# Nanobody mutations against an acidic helix of a DUF1858 protein

The nanobody covers a glutamate-rich helical surface near the C-terminus of its target, a DUF1858 domain-containing protein from Mesoaciditogaceae. All structures and effects on binding described here come from computational prediction, and none has been measured.

Target sequence: MKKIDPIDENTTIKEILDKDPSLQSELLKLGFNTCCAKMQTIKNFAQEKQIDVRKAMEVLNTKIEEINEVNEILEEGM

Starting nanobody: QVQLQESGGGLVQPGGSLRLSCAASGTIISRSLMGWYRQAPGKERELVASILRTGRTMYAESVEGRFTISRDNVKNTLYLQMNSLKPEDTAMYYCRDIKTKSWGQGTQVTVSS

Co-folded model of the target and the binder:
């Protein structure tokens, strides 16, 4: 399985959704709309909705790292 | 350079418990993907427990429910609590920093009457 790269504030909602199915639920928990604004960057969407973009990126990049670590453990034969 | 030193192994009767320790330098255990491996005589080394950077733990089926991986961020030390030990748990146990592929020297665990 290939490694998933971290996001930055210029990453679009669509790009985040394309990285892994589990990231959709994380976006929804953080208050992001995944229906109608997919081409917005996470920064622009967070500003419009008054979401803390730094905290949101921290949560999402932590989940991305967990996904990558689980895949590495599975490749080690657990 | 990453250095890992295991301790706490020994001889124990079936059903007994041991806690292994792995002291680390050159890496920060609380920020690393860490694992415990074991190698029984005549067998390949196998991953038995891991702790992710987030603190999530994963276990091999053969040890789940009996072994617990944990860490102490102040002491920079990784632990493996082994309960309900069985003769098939007899092996050399190794601590590993999985991303840097660093190994400790191992500590022997022997489960026998």
């Amino acid at each position: 399985m290939k490694k998933i790269d971290p996001i930055d504030e210029n990453t679009t909602i669509k790009e985040i959704l394309d990285k892994d199915p589990s990231l959709q639920s994380e976006l929804l928990k953080l208050g992001f709309n995944t229906c109608c604004a997919k081409m917005q960057t996470i920064k622009n969407f967070a500003q419009e909705k008054q979401i803390d973009v730094r905290k949101a990126m921290e949560v999402l990049n932590t989940k991305i790292e967990e996904i990558n670590e689980v895949n590495e453990i599975l490749e080690e034969g657990m | 350079q990453v250095q890992l030193q295991e301790s706490g192994g020994g001889l124990v009767q079936p059903g007994g418990s041991l806690r292994l320790s792995c002291a680390a330098s050159g890496t920060i255990i609380s920020r690393s993907l860490m694992g415990w491996y074991r190698q029984a005589p005549g067998k390949e080394r196998e991953l038995v427990a891991s702790i992710l950077r987030t603190g999530r733990t994963m276990y091999a089926e053969s040890v789940e429910g009996r072994f617990t991986i944990s860490r102490d961020n102040v002491k920079n030390t990784l632990y493996l609590q082994m309960n309900s030990l069985k003769p098939e748990d007899t092996a050399m146990y190794y601590c590993r920093d999985i991303k840097t592929k660093s190994w400790g020297q191992g500590t022997q665990v022997t489960v026998s009457s």

Numbering is sequential along each chain rather than by an antibody convention. The target presents Glu65, Glu66, Glu69, Glu72 and Glu76 around the hydrophobic Val70 and Ile73, with Thr62 at one end and the loop residue Met78 at the other.

In the starting binder, Leu33 (CDR1) and Ser50, Leu52 and Met58 (CDR2) surround target Ile73. Arg53 and Arg56 (CDR2) and Arg96 (CDR3) form salt bridges with the glutamates, and Ile98 (CDR3) rests against Glu72. From the framework, Tyr37 hydrogen-bonds to Glu76 and Leu47 contacts Met78. This design is the initial running best.

## 1. Positions 33 and 50

Mutating binder Leu33 to His and Ser50 to Tyr is predicted to weaken binding greatly. Both original residues touch target Ile73, and Leu33 also meets Glu69. The variant has no reliable placement. Added polarity or bulk beside Ile73 could be responsible, but the two effects cannot be separated here.

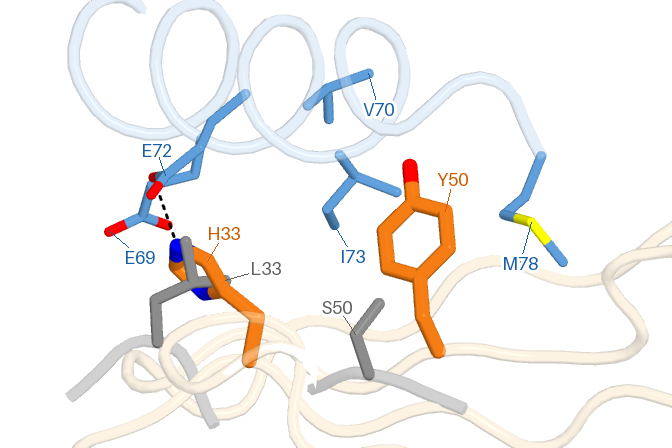
Leu33 to His and Ser50 to Tyr near target Glu69 and Ile73, with old side chains gray, new ones orange and target residues blue. Only one of the repeated predictions is pictured each time, with dashes for its possible hydrogen bonds; the text follows the consensus of the predictions, so the two can differ.

## 2. Position 96

With binder Arg96 changed to Tyr, the variant scores below the running best. Arginine forms a salt bridge with target Glu76, which neutral tyrosine cannot reproduce. The docking becomes uncertain, suggesting that this charge pair helps anchor the binder.

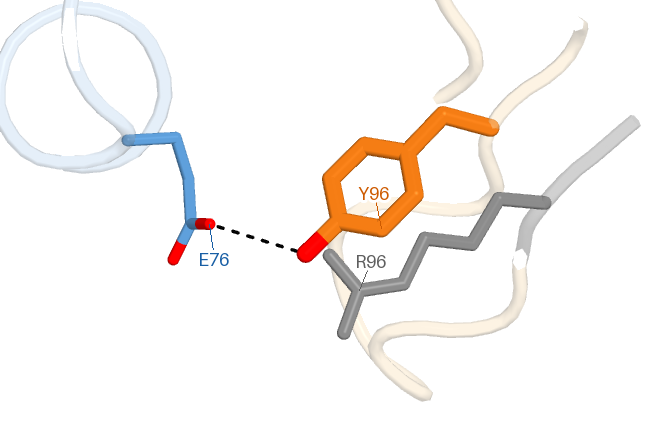
Arg96 to Tyr beside target Glu76.

## 3. Positions 50 and 56

The variant combining Ser50 to Met and Arg56 to Asn is predicted to bind much more weakly. It enlarges a binder residue touching target Ile73 and removes the charge paired with Glu66. Either could explain why no dependable complex emerges.

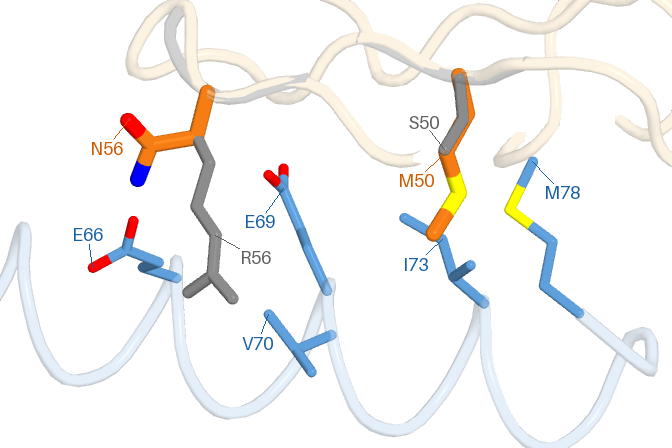
Ser50 to Met and Arg56 to Asn, overlaid on the earlier pose near target Glu66 and Ile73.

## 4. Positions 33 and 58

Changing binder Leu33 to Phe and Met58 to Phe is predicted to strengthen binding. Phe33 keeps the contacts with target Glu69 and Ile73 and adds Glu72, while Phe58 takes over methionine's contacts with Val70 and Ile73. Binder Tyr37 and Leu47 gain packing against Glu76, although Leu52 leaves Ile73 and Arg53 loses its salt bridge with Glu69.

The rings plausibly cover the hydrophobic patch and the glutamates' nonpolar stems more fully, though neither can be credited alone. Both mutations enter the running best.

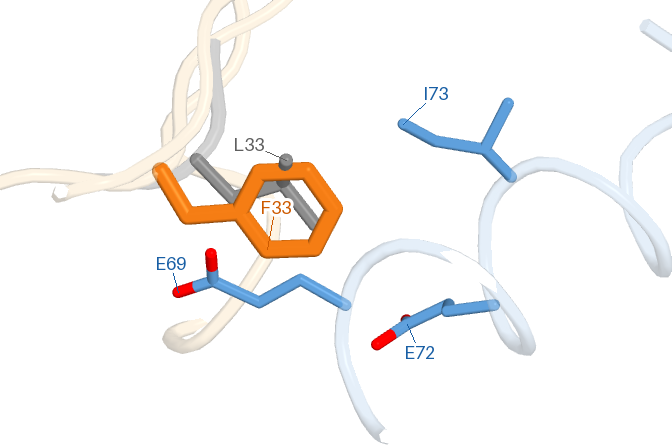
Leu33 to Phe beside target Glu69, Glu72 and Ile73.

## 5. Position 54

Binder Thr54 to Ile, in CDR2, scores above the running best. Threonine only grazes target Thr62 and Glu66, whereas isoleucine settles against Glu66. The larger, nonpolar side chain probably fits the glutamate's methylene groups better. Ile54 is carried forward.

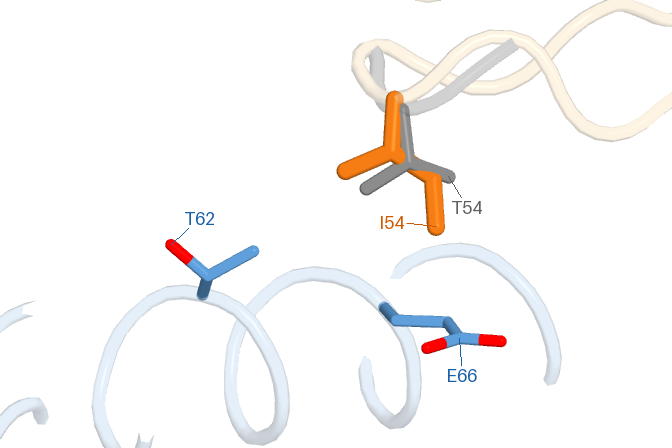
Thr54 to Ile beside target Thr62 and Glu66.

## 6. Positions 52, 58 and 98

Together, Leu52 to Glu, Phe58 to Trp and Ile98 to Leu are predicted to weaken binding sharply. The original binder residues contact target Glu69, the Val70 and Ile73 patch, and Glu72, respectively. The new contacts are unresolved. Repulsion between Glu52 and Glu69 is plausible, but the bulkier ring or altered branching could also contribute.

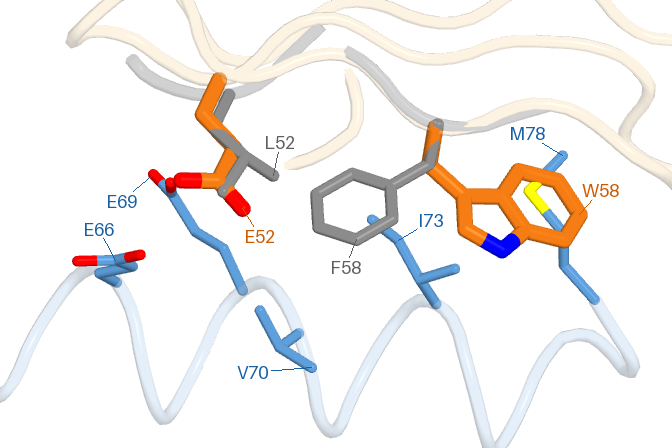
Leu52 to Glu and Phe58 to Trp, overlaid on the earlier pose near target Glu69, Val70 and Ile73.

## 7. Position 33

Binder Phe33 to Ser scores far below the running best. The ring spans target Glu69, Glu72 and Ile73, an area serine is too small to cover. The variant cannot be positioned with confidence, which suggests that nonpolar bulk here is central to the interface.

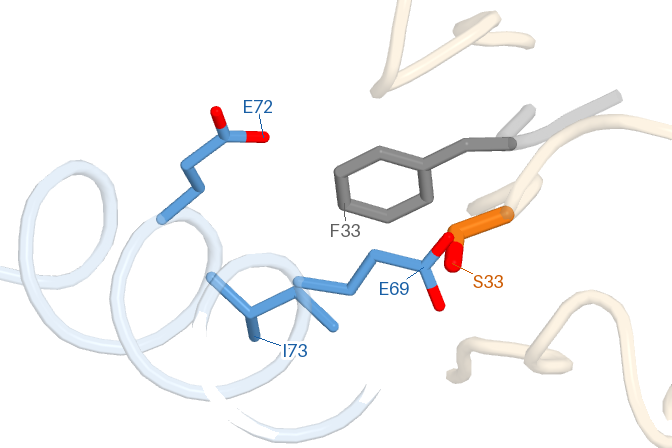
Phe33 to Ser beside target Glu69, Glu72 and Ile73.

## 8. Position 53

A variant with binder Arg53 changed to Pro is predicted to bind far worse. Arginine lies along target Glu65 and Glu69, with a salt bridge to the former and a backbone hydrogen bond to the latter. Proline has neither a charge nor a backbone NH, and it constrains the loop. Any of these differences could underlie the loss of a defined binding mode.

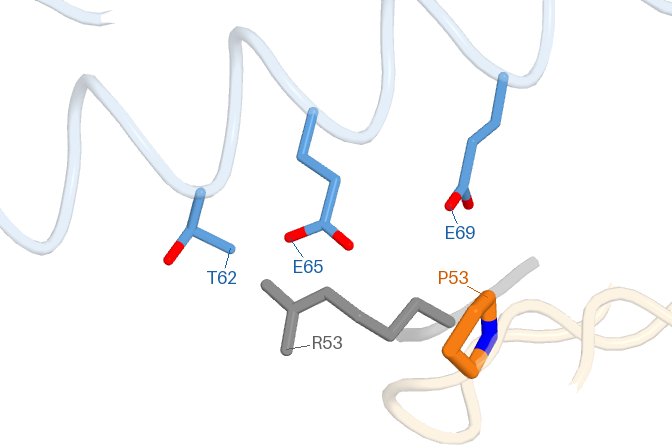
Arg53 to Pro near target Thr62, Glu65 and Glu69.

## 9. Position 50

On its own, binder Ser50 to Tyr is predicted to weaken binding severely. Serine sits against target Ile73, and with tyrosine the placement is unreliable. There is probably too little room for a ring, which may also have contributed to the result for variant 1.

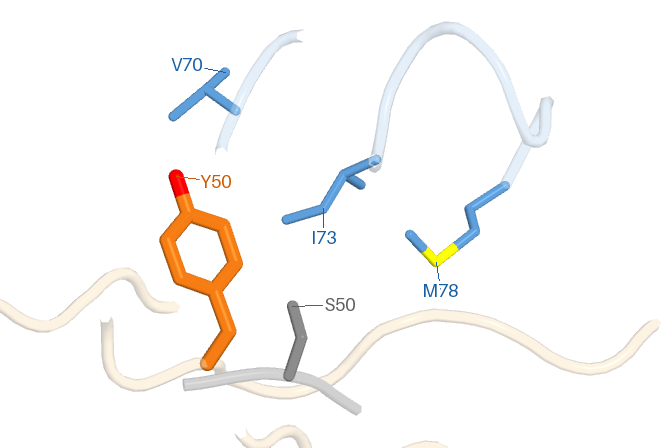
Ser50 to Tyr near target Val70, Ile73 and Met78.

## 10. Positions 33, 53 and 58

The combination of Phe33 to Tyr, Arg53 to Lys and Phe58 to Asn scores well below the running best. Both binder residues flanking target Ile73 become more polar, while the residue paired with Glu65 keeps its charge but changes shape. Poorer hydrophobic coverage is a reasonable explanation, though no trustworthy structure supports it.

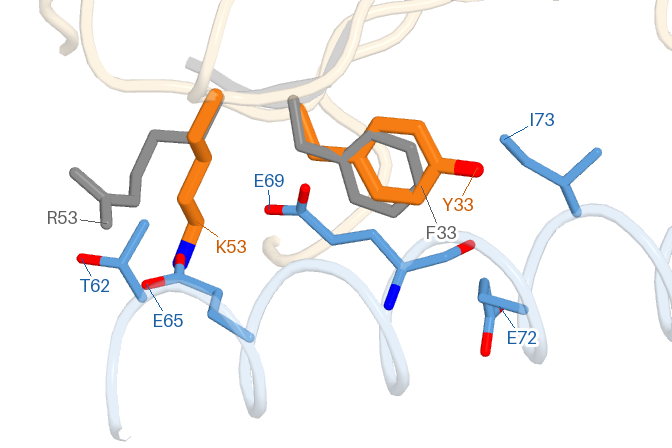
Phe33 to Tyr and Arg53 to Lys, overlaid on the earlier pose near target Glu65, Glu69 and Ile73.

## 11. Positions 33, 50 and 98

With Phe33 to Lys, Ser50 to Leu and Ile98 to Arg, the nanobody is predicted to bind far more weakly. Charged side chains replace nonpolar ones against target Glu69, Glu72 and Ile73, and binder position 50 grows beside Ile73. The orientation becomes uncertain. Added positive charge apparently cannot offset the disturbed packing, even on this acidic surface.

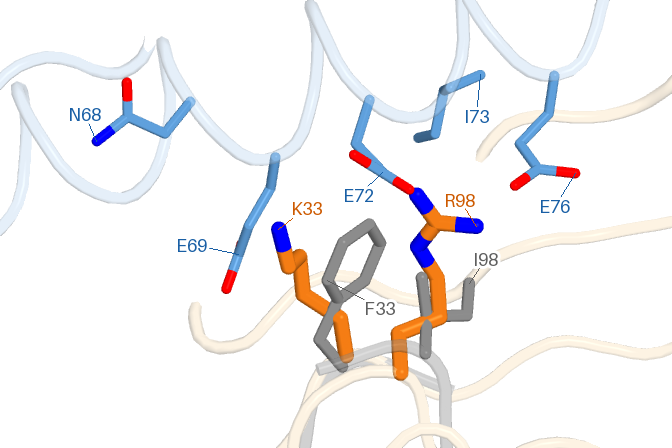
Phe33 to Lys and Ile98 to Arg, overlaid on the earlier pose near target Glu69, Glu72 and Ile73.

## 12. Positions 33, 53 and 58

Mutating Phe33 to Leu, Arg53 to Thr and Phe58 to Ile is predicted to weaken binding substantially. Binder Leu33 still reaches target Glu69, Glu72 and Ile73, but Ile58 only brushes Val70 and Ile73, and Leu47 loses Glu76 and Met78.

Thr53 gives up the Glu65 salt bridge, keeps the backbone hydrogen bond to Glu69 and adds a further hydrogen bond to it. Binder Lys99, in CDR3, now pairs with Glu65 and Glu69. These polar gains seem insufficient to make up for the looser hydrophobic packing.

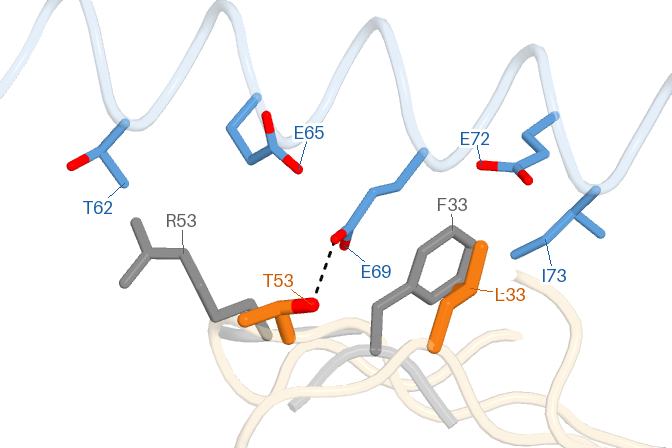
Phe33 to Leu and Arg53 to Thr near target Glu65, Glu69, Glu72 and Ile73.

## 13. Position 33

Binder Phe33 to Glu is predicted to bind much worse than the running best. It replaces the ring covering target Ile73 with a carboxylate close to Glu69 and Glu72. Lost packing and charge repulsion probably combine, leaving no well-defined complex.

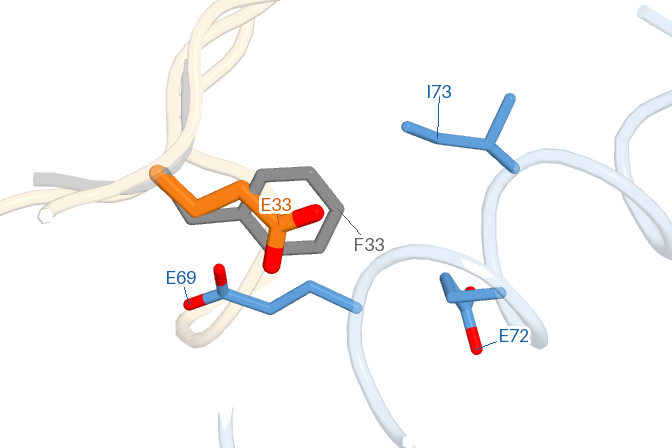
Phe33 to Glu, overlaid on the earlier pose beside target Glu69, Glu72 and Ile73.

## 14. Positions 33 and 98

Pairing binder Phe33 to Tyr with Ile98 to Glu gives a variant that scores far below the running best. Both original residues contact target Glu72, and the new arrangement is unresolved. Glu98 may repel that glutamate, or the tyrosine hydroxyl may fit poorly. Tyr33 is not tested alone, so its role stays open.

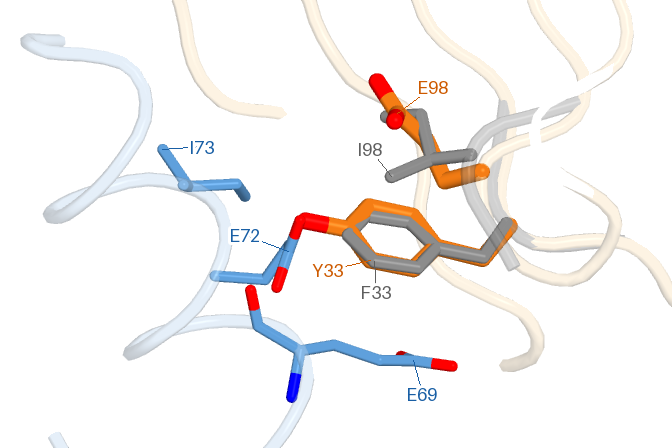
Phe33 to Tyr and Ile98 to Glu, overlaid on the earlier pose near target Glu69, Glu72 and Ile73.

## 15. Position 58

Changing binder Phe58 to Tyr is predicted to weaken binding. Both rings lie against target Val70 and Ile73, so the contacts do not explain the difference. One possibility is the cost of bringing a hydroxyl into nonpolar surroundings.

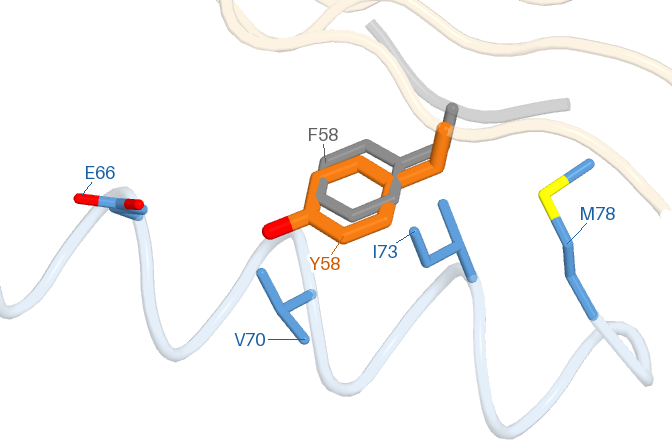
Phe58 to Tyr near target Val70, Ile73 and Met78.

## 16. Positions 33, 50 and 58

The variant carrying Phe33 to Leu, Ser50 to Ile and Phe58 to Leu is predicted to bind much more weakly. All the original binder residues touch target Ile73, and their replacements yield no reliable docking. Since every replacement is hydrophobic, shape probably matters too: the rings are gone and position 50 may be crowded.

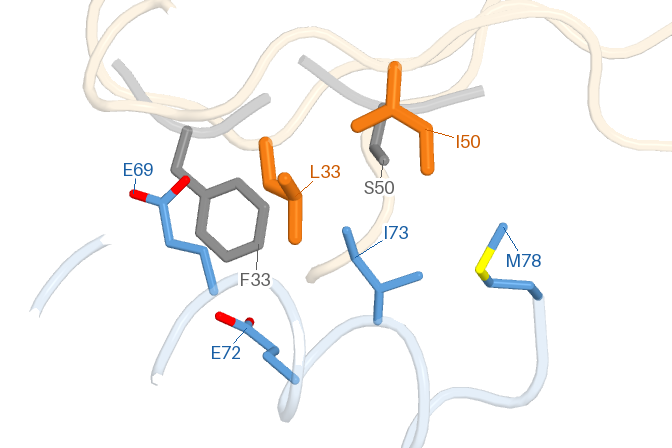
Phe33 to Leu and Ser50 to Ile near target Glu69, Glu72 and Ile73.

## 17. Positions 29, 52 and 53

With Ile29 to Val, Leu52 to Ile and Arg53 to Thr, the nanobody is predicted to bind more tightly. Binder position 29, in CDR1, has no consistent target contact before or after, and Ile52 meets Glu69 as leucine did. Thr53 retains contact with Glu65 and the backbone hydrogen bond to Glu69, and adds another hydrogen bond to Glu69. The Glu65 salt bridge passes from Arg53 to binder Lys99.

Variant 12 shows a similar polar rearrangement, so its lower ranking may reflect the loss of the phenylalanines retained here. No mutation in this set is isolated, and all three join the running best.

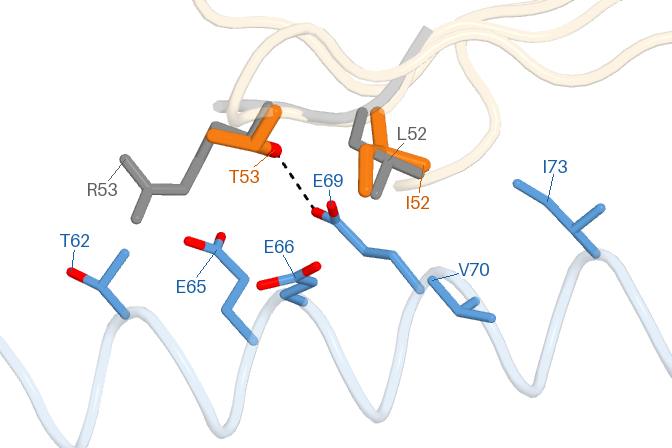
Arg53 to Thr and Leu52 to Ile near target Glu65, Glu66 and Glu69.

## 18. Positions 50, 56 and 59

Together, Ser50 to Arg, Arg56 to Asn and Tyr59 to Lys score far below the running best. They put a long, charged binder side chain beside target Ile73, remove the salt bridge to Glu66 and alter a CDR2 residue that only skims Met78. The complex is too uncertain to assign a cause, although variant 3 also enlarges position 50 and loses Arg56.

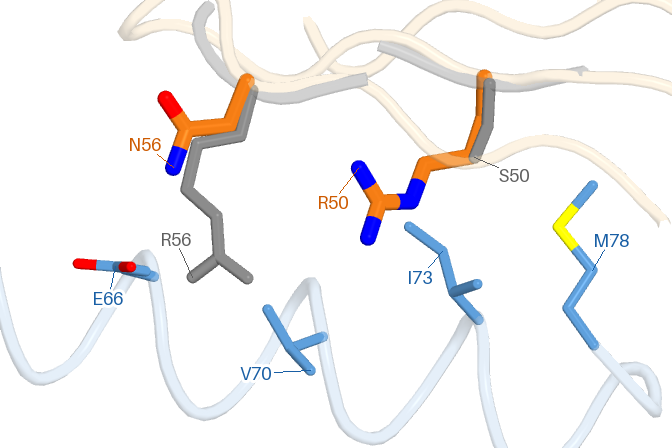
Ser50 to Arg and Arg56 to Asn, overlaid on the earlier pose near target Glu66 and Ile73.

## The best design and what the target favors

Variant 17 is the best overall. It is predicted to bind far better than the starting nanobody, with moderate confidence in the modelled interface. It carries Ile29 to Val, Leu33 to Phe, Leu52 to Ile, Arg53 to Thr, Thr54 to Ile and Met58 to Phe.

Final nanobody: QVQLQESGGGLVQPGGSLRLSCAASGTIVSRSFMGWYRQAPGKERELVASIITIGRTFYAESVEGRFTISRDNVKNTLYLQMNSLKPEDTAMYYCRDIKTKSWGQGTQVTVSS

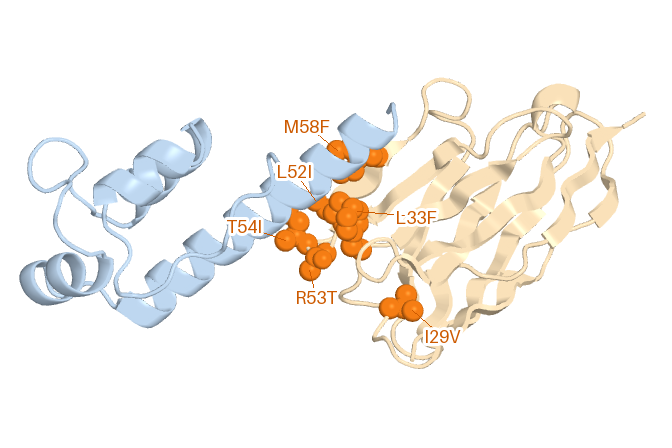
The final complex, with the target pale blue, the binder pale orange and side chains that differ from the start shown as orange spheres.

The predictions favor a close-fitting hydrophobic center over target Val70 and Ile73, formed by phenylalanines at binder positions 33 and 58 and a small serine at 50. Around it, Ile52 and Ile54 lie against Glu69 and Glu66, while framework Tyr37 meets Glu76 and Leu47 meets both Glu76 and Met78.

The surrounding glutamates take polar partners: binder Arg56 for Glu66, Arg96 for Glu76, Lys99 for Glu65, and hydrogen bonds from Thr53 for Glu69. Among the side chains in this group that remain from the start, only Arg96 is tested by a single mutation.

The clearest changes to avoid, according to the predictions, are serine or glutamate at 33, proline at 53, and tyrosine at 50, 58 or 96. Combined mutations also argue, less directly, against enlarging position 50, removing Arg56 or placing acidic residues at 52 or 98. Positive charge appears most useful around the edge of the site, with the nonpolar packing over Ile73 left intact.